User: Which surface of the target does this antibody Fv cover? The target is an Actinomycetes protein containing a methylated-DNA-[protein]-cysteine S-methyltransferase DNA binding domain.

Target: MVDPEPDEYSQDVLDLVERIPSGRVMSYGDIAEYLERGGPRQVGAVMAGWGGAVPWWRVVRADGRPPSCHEARALSHYASEATPMRPRSDRVDMRRARWEGPQGL

Starting VH and VL: VH: EVQLVQSGAEVKKPGASVKVSCKASGYTLTDYGMHWVRQAPGQGLEWIGYILIRYGIITYARKFQGRVTMTADTSTSTVYMELSSLRSEDTAVYYCARQLDPYNLSFDYWGQGTLVTVSS VL: DVQVTQSPSSLSASVGDRVTITCRSSQSRPSPTASLYFSWYLHKPGKAPQLLIYEASTRASGVPDRFSGSGSGTDFTLTISSLQPEDFATYYCQQLERFTITFGQGTKVEIK

Computed backbone of the complex, before any changes:
């Protein structure tokens, strides 16, 4: 017997996302760079399959756009978490909101 | 309007297999996880697993690993759940259920249920 | 191996009563966002389950405002502020923990 568990890469992606602080974000590329494996597309696939178990809105596109399909839900979370936003925009202000990972704290 | 229509009731003997179908309409089958949940007589709801076709993801609950197989036929918008090595304890109503959205694994639409009876 | 314990297992109530049902997760270190992974369903015999509440407190489309949910961490509550005849049913909570979906054992709400 084995419960289907994601492979080690998927676990590492989700573990990192779970640790992104409220009010901070990482891009798909930032996550790939921190883990030193895969790329934005591979991170995106993990998030598509398993992101519902982690604070998925804190993972954004490189230009600060929220995850596709759920922009309104993500924006609501950013408002409640006081995530820095670009002026008059639905995009996260990556210069102010980007989290550099656990070691960058 | 989203609809999930399941195949009809089945009567099986212990040791046999059953394959239940769930035909989806009103949305793009490949974009949402399809879950299977059962309820045995007098018992609560029990999650069996799910399939998310676009990404080739299939996950089974630990209790069912090794006995359940989920497949899909996108040309007919139908998902299948096959449970093998049936036992009397597998007598239940089996539901397919659509995931609310990619990031919320609550179930907003359900099939009508398929009674599977396993009797000796 | 996360378990979700629902209480009470059954209760008898009259139309107009306030009903409270609770679920407790056995998870020892819940995420700060654990509430996002809890849902509530209503289920009547012969019918499919109906989603009532998701993300602990958000009502699903078409669900009357007498249904409300709350909670965080490991403890979650469904409240029916004024029970109606159509609310006699069995209620289930659902938790998503990582890669596993678990239902509570159910609470049967019966007419007194």
């Amino acid at each position: 017997m084995v419960d289907p568990e994601p492979d080690e890469y998927s676990q590492d992606v989700l573990d990192l996302v779970e640790r992104i602080p409220s009010g901070r974000v990482m891009s798909y590329g930032d996550i790939a760079e921190y883990l030193e494996r895969g790329g934005p597309r591979q991170v995106g696939a993990v998030m598509a399959g398993w992101g519902g178990a982690v604070p998925w809105w804190r993972v954004v596109r490189a230009d600060g756009r929220p995850p596709s399909c759920h922009e309104a839900r993500a924006l609501s979370h950013y408002a409640s978490e006081a995530t820095p936003m670009r002026p008059r925009s639905d995009r996260v202000d990556m210069r102010r909101a980007r989290w550099e990972g656990p070691q960058g704290l | 309007e989203v609809q999930l229509v399941q195949s009809g009731a089945e009567v099986k003997k212990p040791g046999a297999s059953v394959k239940v179908s769930c035909k989806a309409s009103g949305y793009t089958l490949t974009d949402y996880g399809m879950h299977w949940v059962r309820q045995a007589p007098g018992q609560g709801l029990e999650w069996i697993g799910y399939i998310l076709i676009r990404y080739g993801i299939i996950t089974y609950a630990r209790k069912f690993q090794g006995r359940v197989t989920m497949t899909a036929d996108t040309s007919t918008s139908t998902v299948y759940m096959e449970l093998s090595s049936l036992r009397s304890e597998d007598t239940a109503v089996y539901y397919c259920a659509r995931q609310l959205d990619p990031y919320n694994l609550s179930f907003d639409y359900w099939g009508q249920g398929t009674l599977v009876t396993v009797s000796s | 191996d996360v378990q979700v314990t629902q209480s009470p297992s059954s209760l008898s109530a009259s139309v107009g009563d306030r009903v409270t049902i609770t679920c407790r997760s056995s998870q020892s270190r819940p995420s700060p966002t654990a509430s996002l992974y809890f849902s509530w369903y209503l289920h009547k015999p012969g019918k499919a389950p109906q989603l009532l509440i998701y993300e602990a407190s958000t009502r699903a489309s078409g669900v009357p405002d007498r249904f409300s949910g709350s909670g965080s961490g490991t403890d979650f509550t469904l409240t029916i502020s004024s029970l109606q005849p159509e609310d006699f049913a069995t209620y289930y909570c659902q938790q998503l923990e990582r890669f596993t979906i678990t239902f509570g054992q159910g609470t049967k709400v019966e007419i007194k």

Model: It covers the largely helical stretch from target A48 to W57, flanked by L14 and D15 and by H70, R73 and H77. All structures and outcomes here are computed predictions, with no lab measurement behind them. Numbering is sequential along each chain. Binder residues carry VH or VL; unlabelled residues are the target's.

User: The first round changes VH I to K at position 58, VH P to I at position 102 and VL P to D at position 32. Does binding improve?

Model: Yes, predicted binding improves, and this becomes the baseline, the design that further replacements build on. VH P102 only grazes A48 and G52, whereas isoleucine rests against H70. The other two positions make no lasting contact, though VL R29 gains a salt bridge to E18. No single replacement can take the credit.

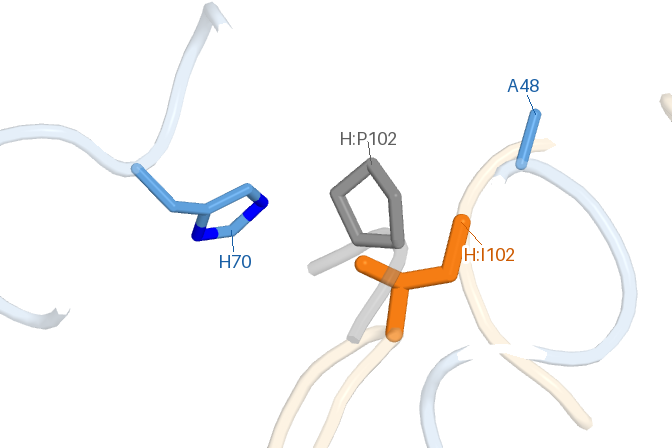
VH P to I at position 102 near A48 and H70, with the old side chain gray, the new one orange and target residues blue. These views use one predicted model apiece and draw its polar contacts as dashes; a bond that most other predictions lack is treated as absent in the text.

User: Is affinity lost with VH Y to F at position 50, Y to A at position 55 and I to V at position 102?

Model: No, predicted affinity is preserved, and the baseline stays. VH A55 gives up most of tyrosine's contact with A48 and G49, while VH F50 settles against W50 and VH V102 touches both A48 and H70. These changes may offset each other.

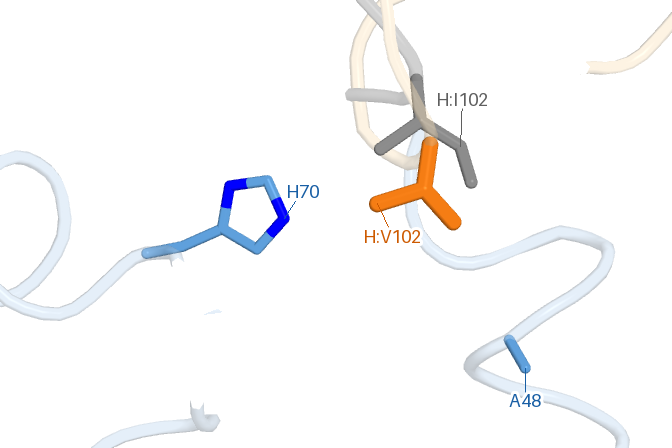
VH I to V at position 102, with target A48 and H70.

User: Does binding survive VL R to L at position 29 intact?

Model: Yes, it is predicted to stay about level, so the baseline stands. Leucine loses the salt bridge to E18 and a hydrogen bond to the A53 backbone. VL R98 picks up E18, which may compensate.

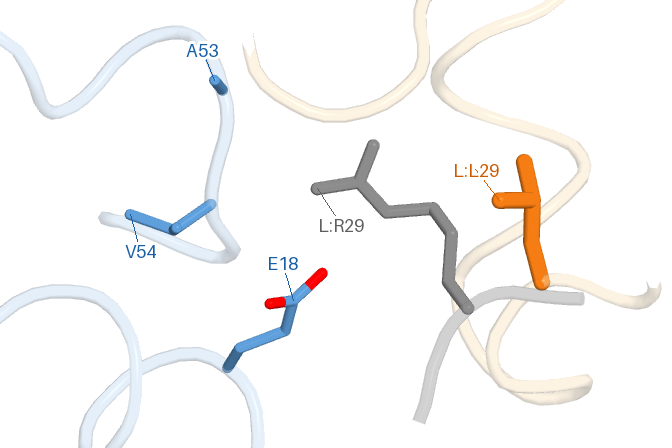
VL R to L at position 29, with target E18, A53 and V54.

User: Would you expect VH Y to T at position 103 to loosen the hold?

Model: No, the modelled hold is about unchanged, and the baseline stays. Threonine loses the ring's contact with G51 and G52 but keeps W56 and H70 and hydrogen-bonds to R73, so a ring seems optional here.

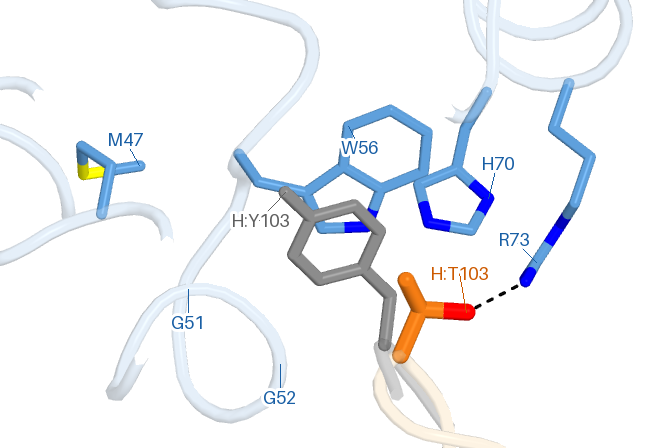
VH Y to T at position 103, with target G51, G52, W56, H70 and R73.

User: With VH Y to M at position 55, VH T to V at position 59 and VL S to H at position 31, does it hold on as well?

Model: Yes, about as well in the prediction, so none is carried forward. VH M55 covers A48 and G49 as tyrosine does, and VH V59 meets W50 instead of P4. VL H31 moves a backbone hydrogen bond from E18 to R19 and leans on R19 and P21, with no evident net benefit.

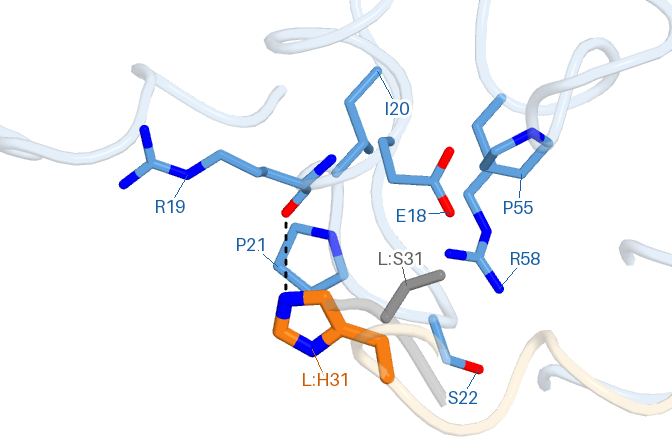
VL S to H at position 31, with target E18, R19 and P21.

User: How is the favourability of binding affected by VH I to M at position 57, VL R to Y at position 29 and VL L to G at position 36?

Model: Computed favourability goes up, making this the baseline. Locally, contacts are lost: VH M57 keeps G49 but leaves W50, VL Y29 releases E18 and A53, and VL G36 releases W57 and H77. However, the binder shifts, bringing VH W47 and VH Y50 against W50 and VH L52 against A48. That hydrophobic packing may outweigh the losses, though the responsible replacement is unclear.

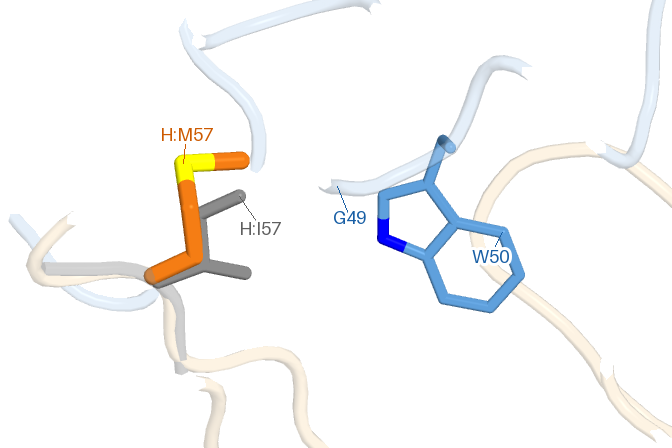
VH I to M at position 57, with target G49 and W50 and the old binder laid onto the new pose.

User: Compared with that baseline, does VL T to S at position 33 improve binding?

Model: No, predicted binding is on a par, and threonine stays. It lies against P55 and W57, while serine, a methyl group smaller, just brushes W57. That packing appears to matter little.

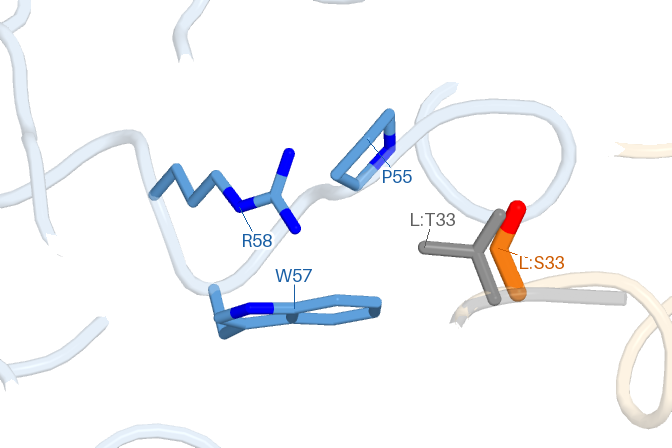
VL T to S at position 33, with target P55, W57 and R58.

User: Does VL R to P at position 98 cost affinity?

Model: No, it gains predicted affinity and joins the baseline. Arginine lies along L14 and forms salt bridges with D15 and E18; proline simply sits against A53. Meanwhile VH L105 gains G52, VL Y37 gains V54 and VL I101 gains W50. A compact, rigid residue may seat the neighbouring loops better, which could be worth more than exposed charge pairs.

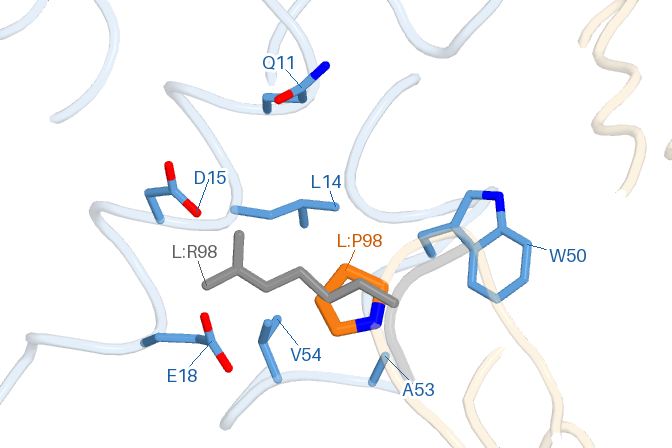
VL R to P at position 98, with target L14, D15, E18 and A53.

User: Does binding come through VH D to I at position 101 intact?

Model: No, it is predicted to weaken, so aspartate stays. Both residues touch H70, but isoleucine cannot form the salt bridge to R73. VH I102 also leaves H70, and VH L105 leaves G52. The lost charge and the rearranged loop may both contribute.

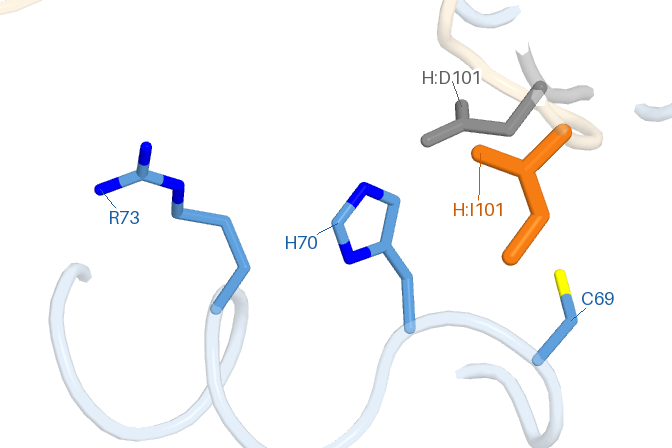
VH D to I at position 101, with target C69, H70 and R73.

User: Would VL P to F at position 98 loosen the hold?

Model: Yes, the modelled hold loosens greatly, and proline stays. Phenylalanine keeps A53 and adds Q11, L14, D15 and V54, but VH I102, VH L105 and VL Y37 lose H70, G52 and V54 respectively. Its bulk may prop the other loops away from the target.

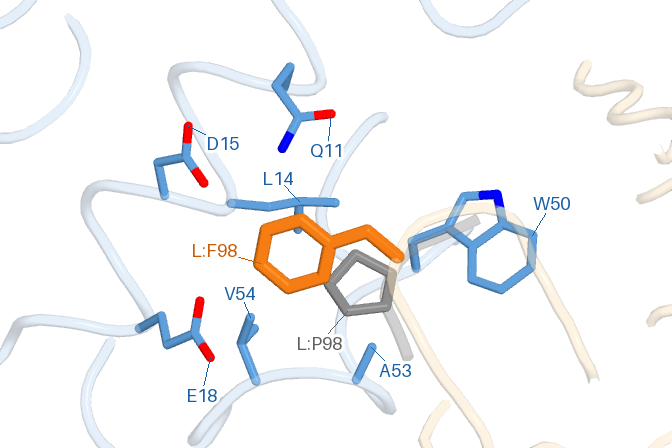
VL P to F at position 98, with target Q11, L14, D15, A53 and V54.

User: Does it hold on as well with VH K to N at position 58, VL T to N at position 33 and VL P to K at position 98?

Model: No, it is expected to hold less well, so the baseline stands. Both asparagines only skim the target. VL K98 pairs with D15 and E18, while VH L105 loses G52 and VL Y37 loses V54. This echoes the other large residues at that position, although the round does not isolate lysine.

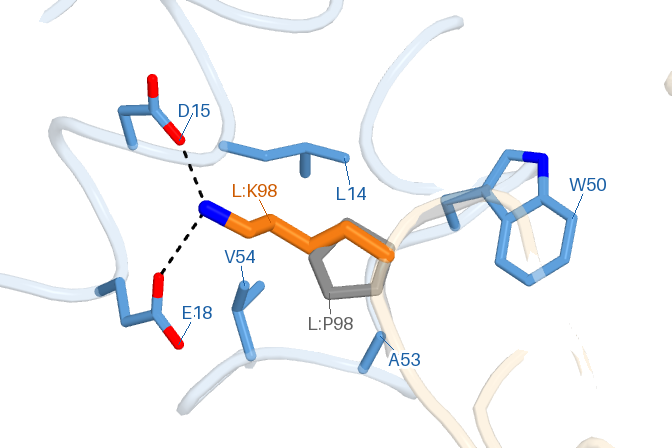
VL P to K at position 98, with target L14, D15, E18 and V54.

User: What happens to favourability with VH Y to W at position 55, VH T to V at position 59 and VL F to M at position 99?

Model: It drops sharply in the prediction, and none is kept. VH W55 spreads onto G44 and A45, VH V59 cannot hydrogen-bond to W50, and VH D101 loses R73. VL M99 trades P6 for D7 and offers no ring to L14 and W50. Valine at VH 59 is tolerated in an earlier combination, which casts suspicion on the other two, but that comes before the binder shifts.

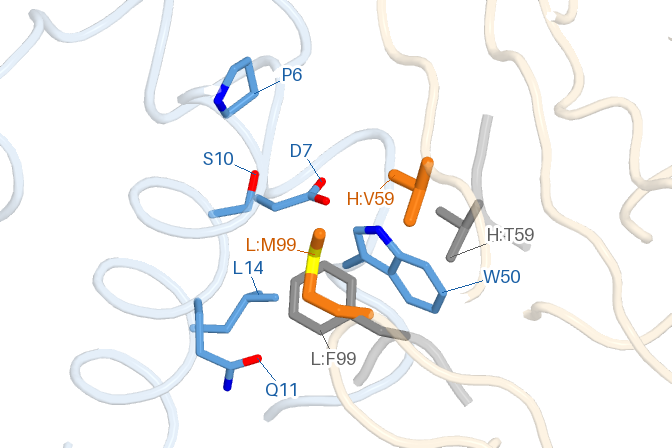
VL F to M at position 99 and VH T to V at position 59, with target P6, Q11, L14 and W50.

User: Does binding improve with VH Y to F at position 55, VH K to T at position 58 and VL D to S at position 32?

Model: No, computed binding is comparable, and the baseline stays. VH F55 adds A45 to its contact with A48, and VH T58 gains a hydrogen bond to D3. VL S32 removes both a salt bridge with R58 and a like-charge encounter with E81, which may cancel out.

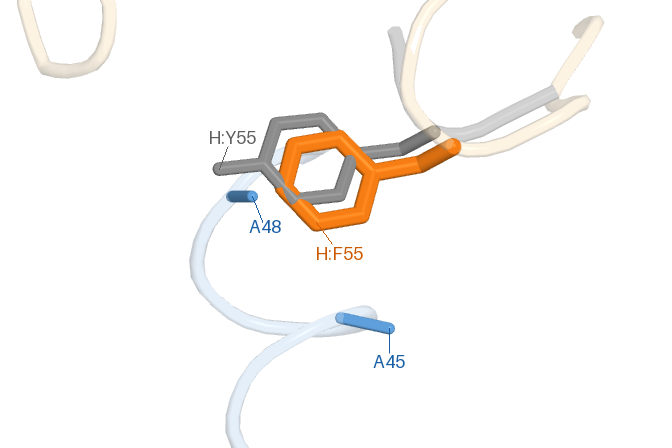
VH Y to F at position 55, with target A45 and A48.

User: Is affinity lost with VH L to F at position 29, VL L to I at position 96 and VL E to G at position 97?

Model: Yes, predicted affinity falls, so none is kept. VL I96 retains A53 but loses W50, a plausible cause. Contacts say little about the others: VH position 29 stays off the target, and VL position 97 grazes it either way.

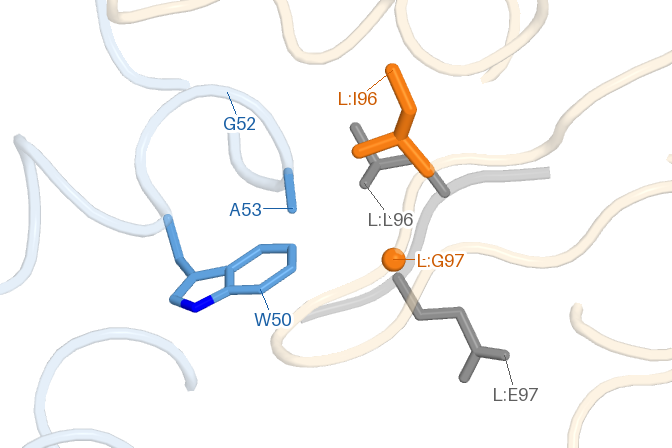
VL L to I at position 96 and E to G at position 97, with target W50, G52 and A53.

User: Does binding survive VL Y to R at position 29, S to N at position 31 and G to L at position 36?

Model: Yes, and it is predicted to improve, giving a new baseline. Two replacements restore starting residues: VL R29 regains the E18 salt bridge and the A53 backbone bond, and VL L36 again meets W57 and H77. VL N31 hydrogen-bonds to the E18 and I20 backbones, where serine makes no lasting contact. These contacts probably add to the central packing, though their shares are unknown.

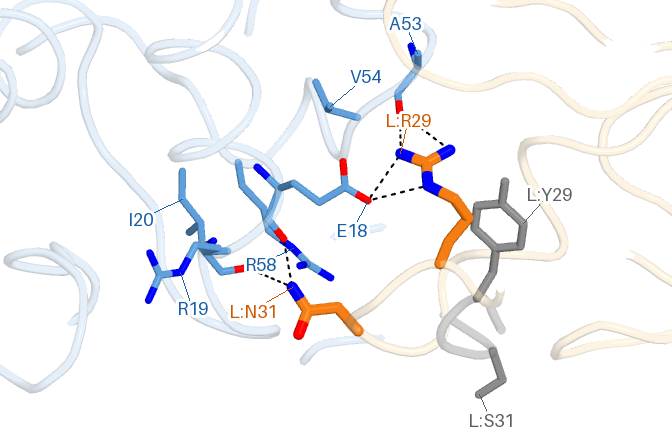
VL Y to R at position 29 and S to N at position 31, with target E18, I20 and A53.

User: Would VH L to H at position 105, VL L to E at position 96 and VL T to L at position 100 loosen the hold?

Model: Yes, the predicted hold is far weaker, and the baseline stays. VH H105 keeps W50 but loses G52, VL E96 puts a charge against W50 and A53, and VL position 100 remains marginal. Burying polar groups on this hydrophobic patch is a likely cost, but no replacement is isolated.

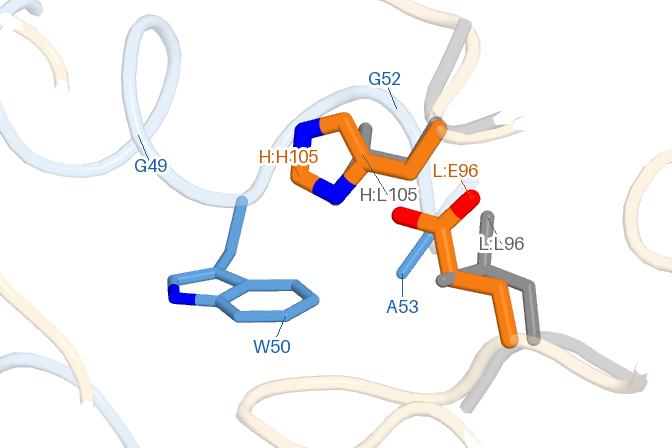
VL L to E at position 96 and VH L to H at position 105, with target W50, G52 and A53.

User: Which design is best overall?

Model: The round fifteen variant, which has a confidently modelled interface and is predicted to bind far better than the start. It differs by VH M57, VH K58, VH I102, VL N31, VL D32 and VL P98.

Its sequence: VH: EVQLVQSGAEVKKPGASVKVSCKASGYTLTDYGMHWVRQAPGQGLEWIGYILIRYGMKTYARKFQGRVTMTADTSTSTVYMELSSLRSEDTAVYYCARQLDIYNLSFDYWGQGTLVTVSS VL: DVQVTQSPSSLSASVGDRVTITCRSSQSRPNDTASLYFSWYLHKPGKAPQLLIYEASTRASGVPDRFSGSGSGTDFTLTISSLQPEDFATYYCQQLEPFTITFGQGTKVEIK

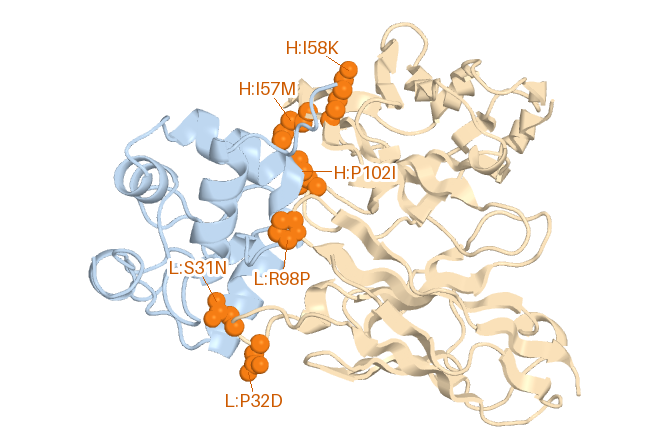
The whole final complex, with the target pale blue, the binder pale orange and side chains that differ from the start as orange spheres.

User: What does this target want from a binder?

Model: The predictions favour hydrophobic cover over A48 to V54, especially W50. Aromatic VH W47, VH Y50 and VL F99 supply it alongside aliphatic VH L105 and VL L96, with a compact proline at VL 98. Around that centre, they favour aspartate at VH 101 near H70 and R73, although its salt bridge is absent from the final model. As a group, they also favour VL R29 for the charge of E18, VL N31 for backbone hydrogen bonds and VL L36 for W57 and H77. VH 103 and VL 33 tolerate smaller residues.

They argue against large side chains at VL 98, even ones offering salt bridges. Less certainly, since those replacements come in combinations, they also argue against polar residues at VL 96 or VH 105 and against losing the ring at VL 99.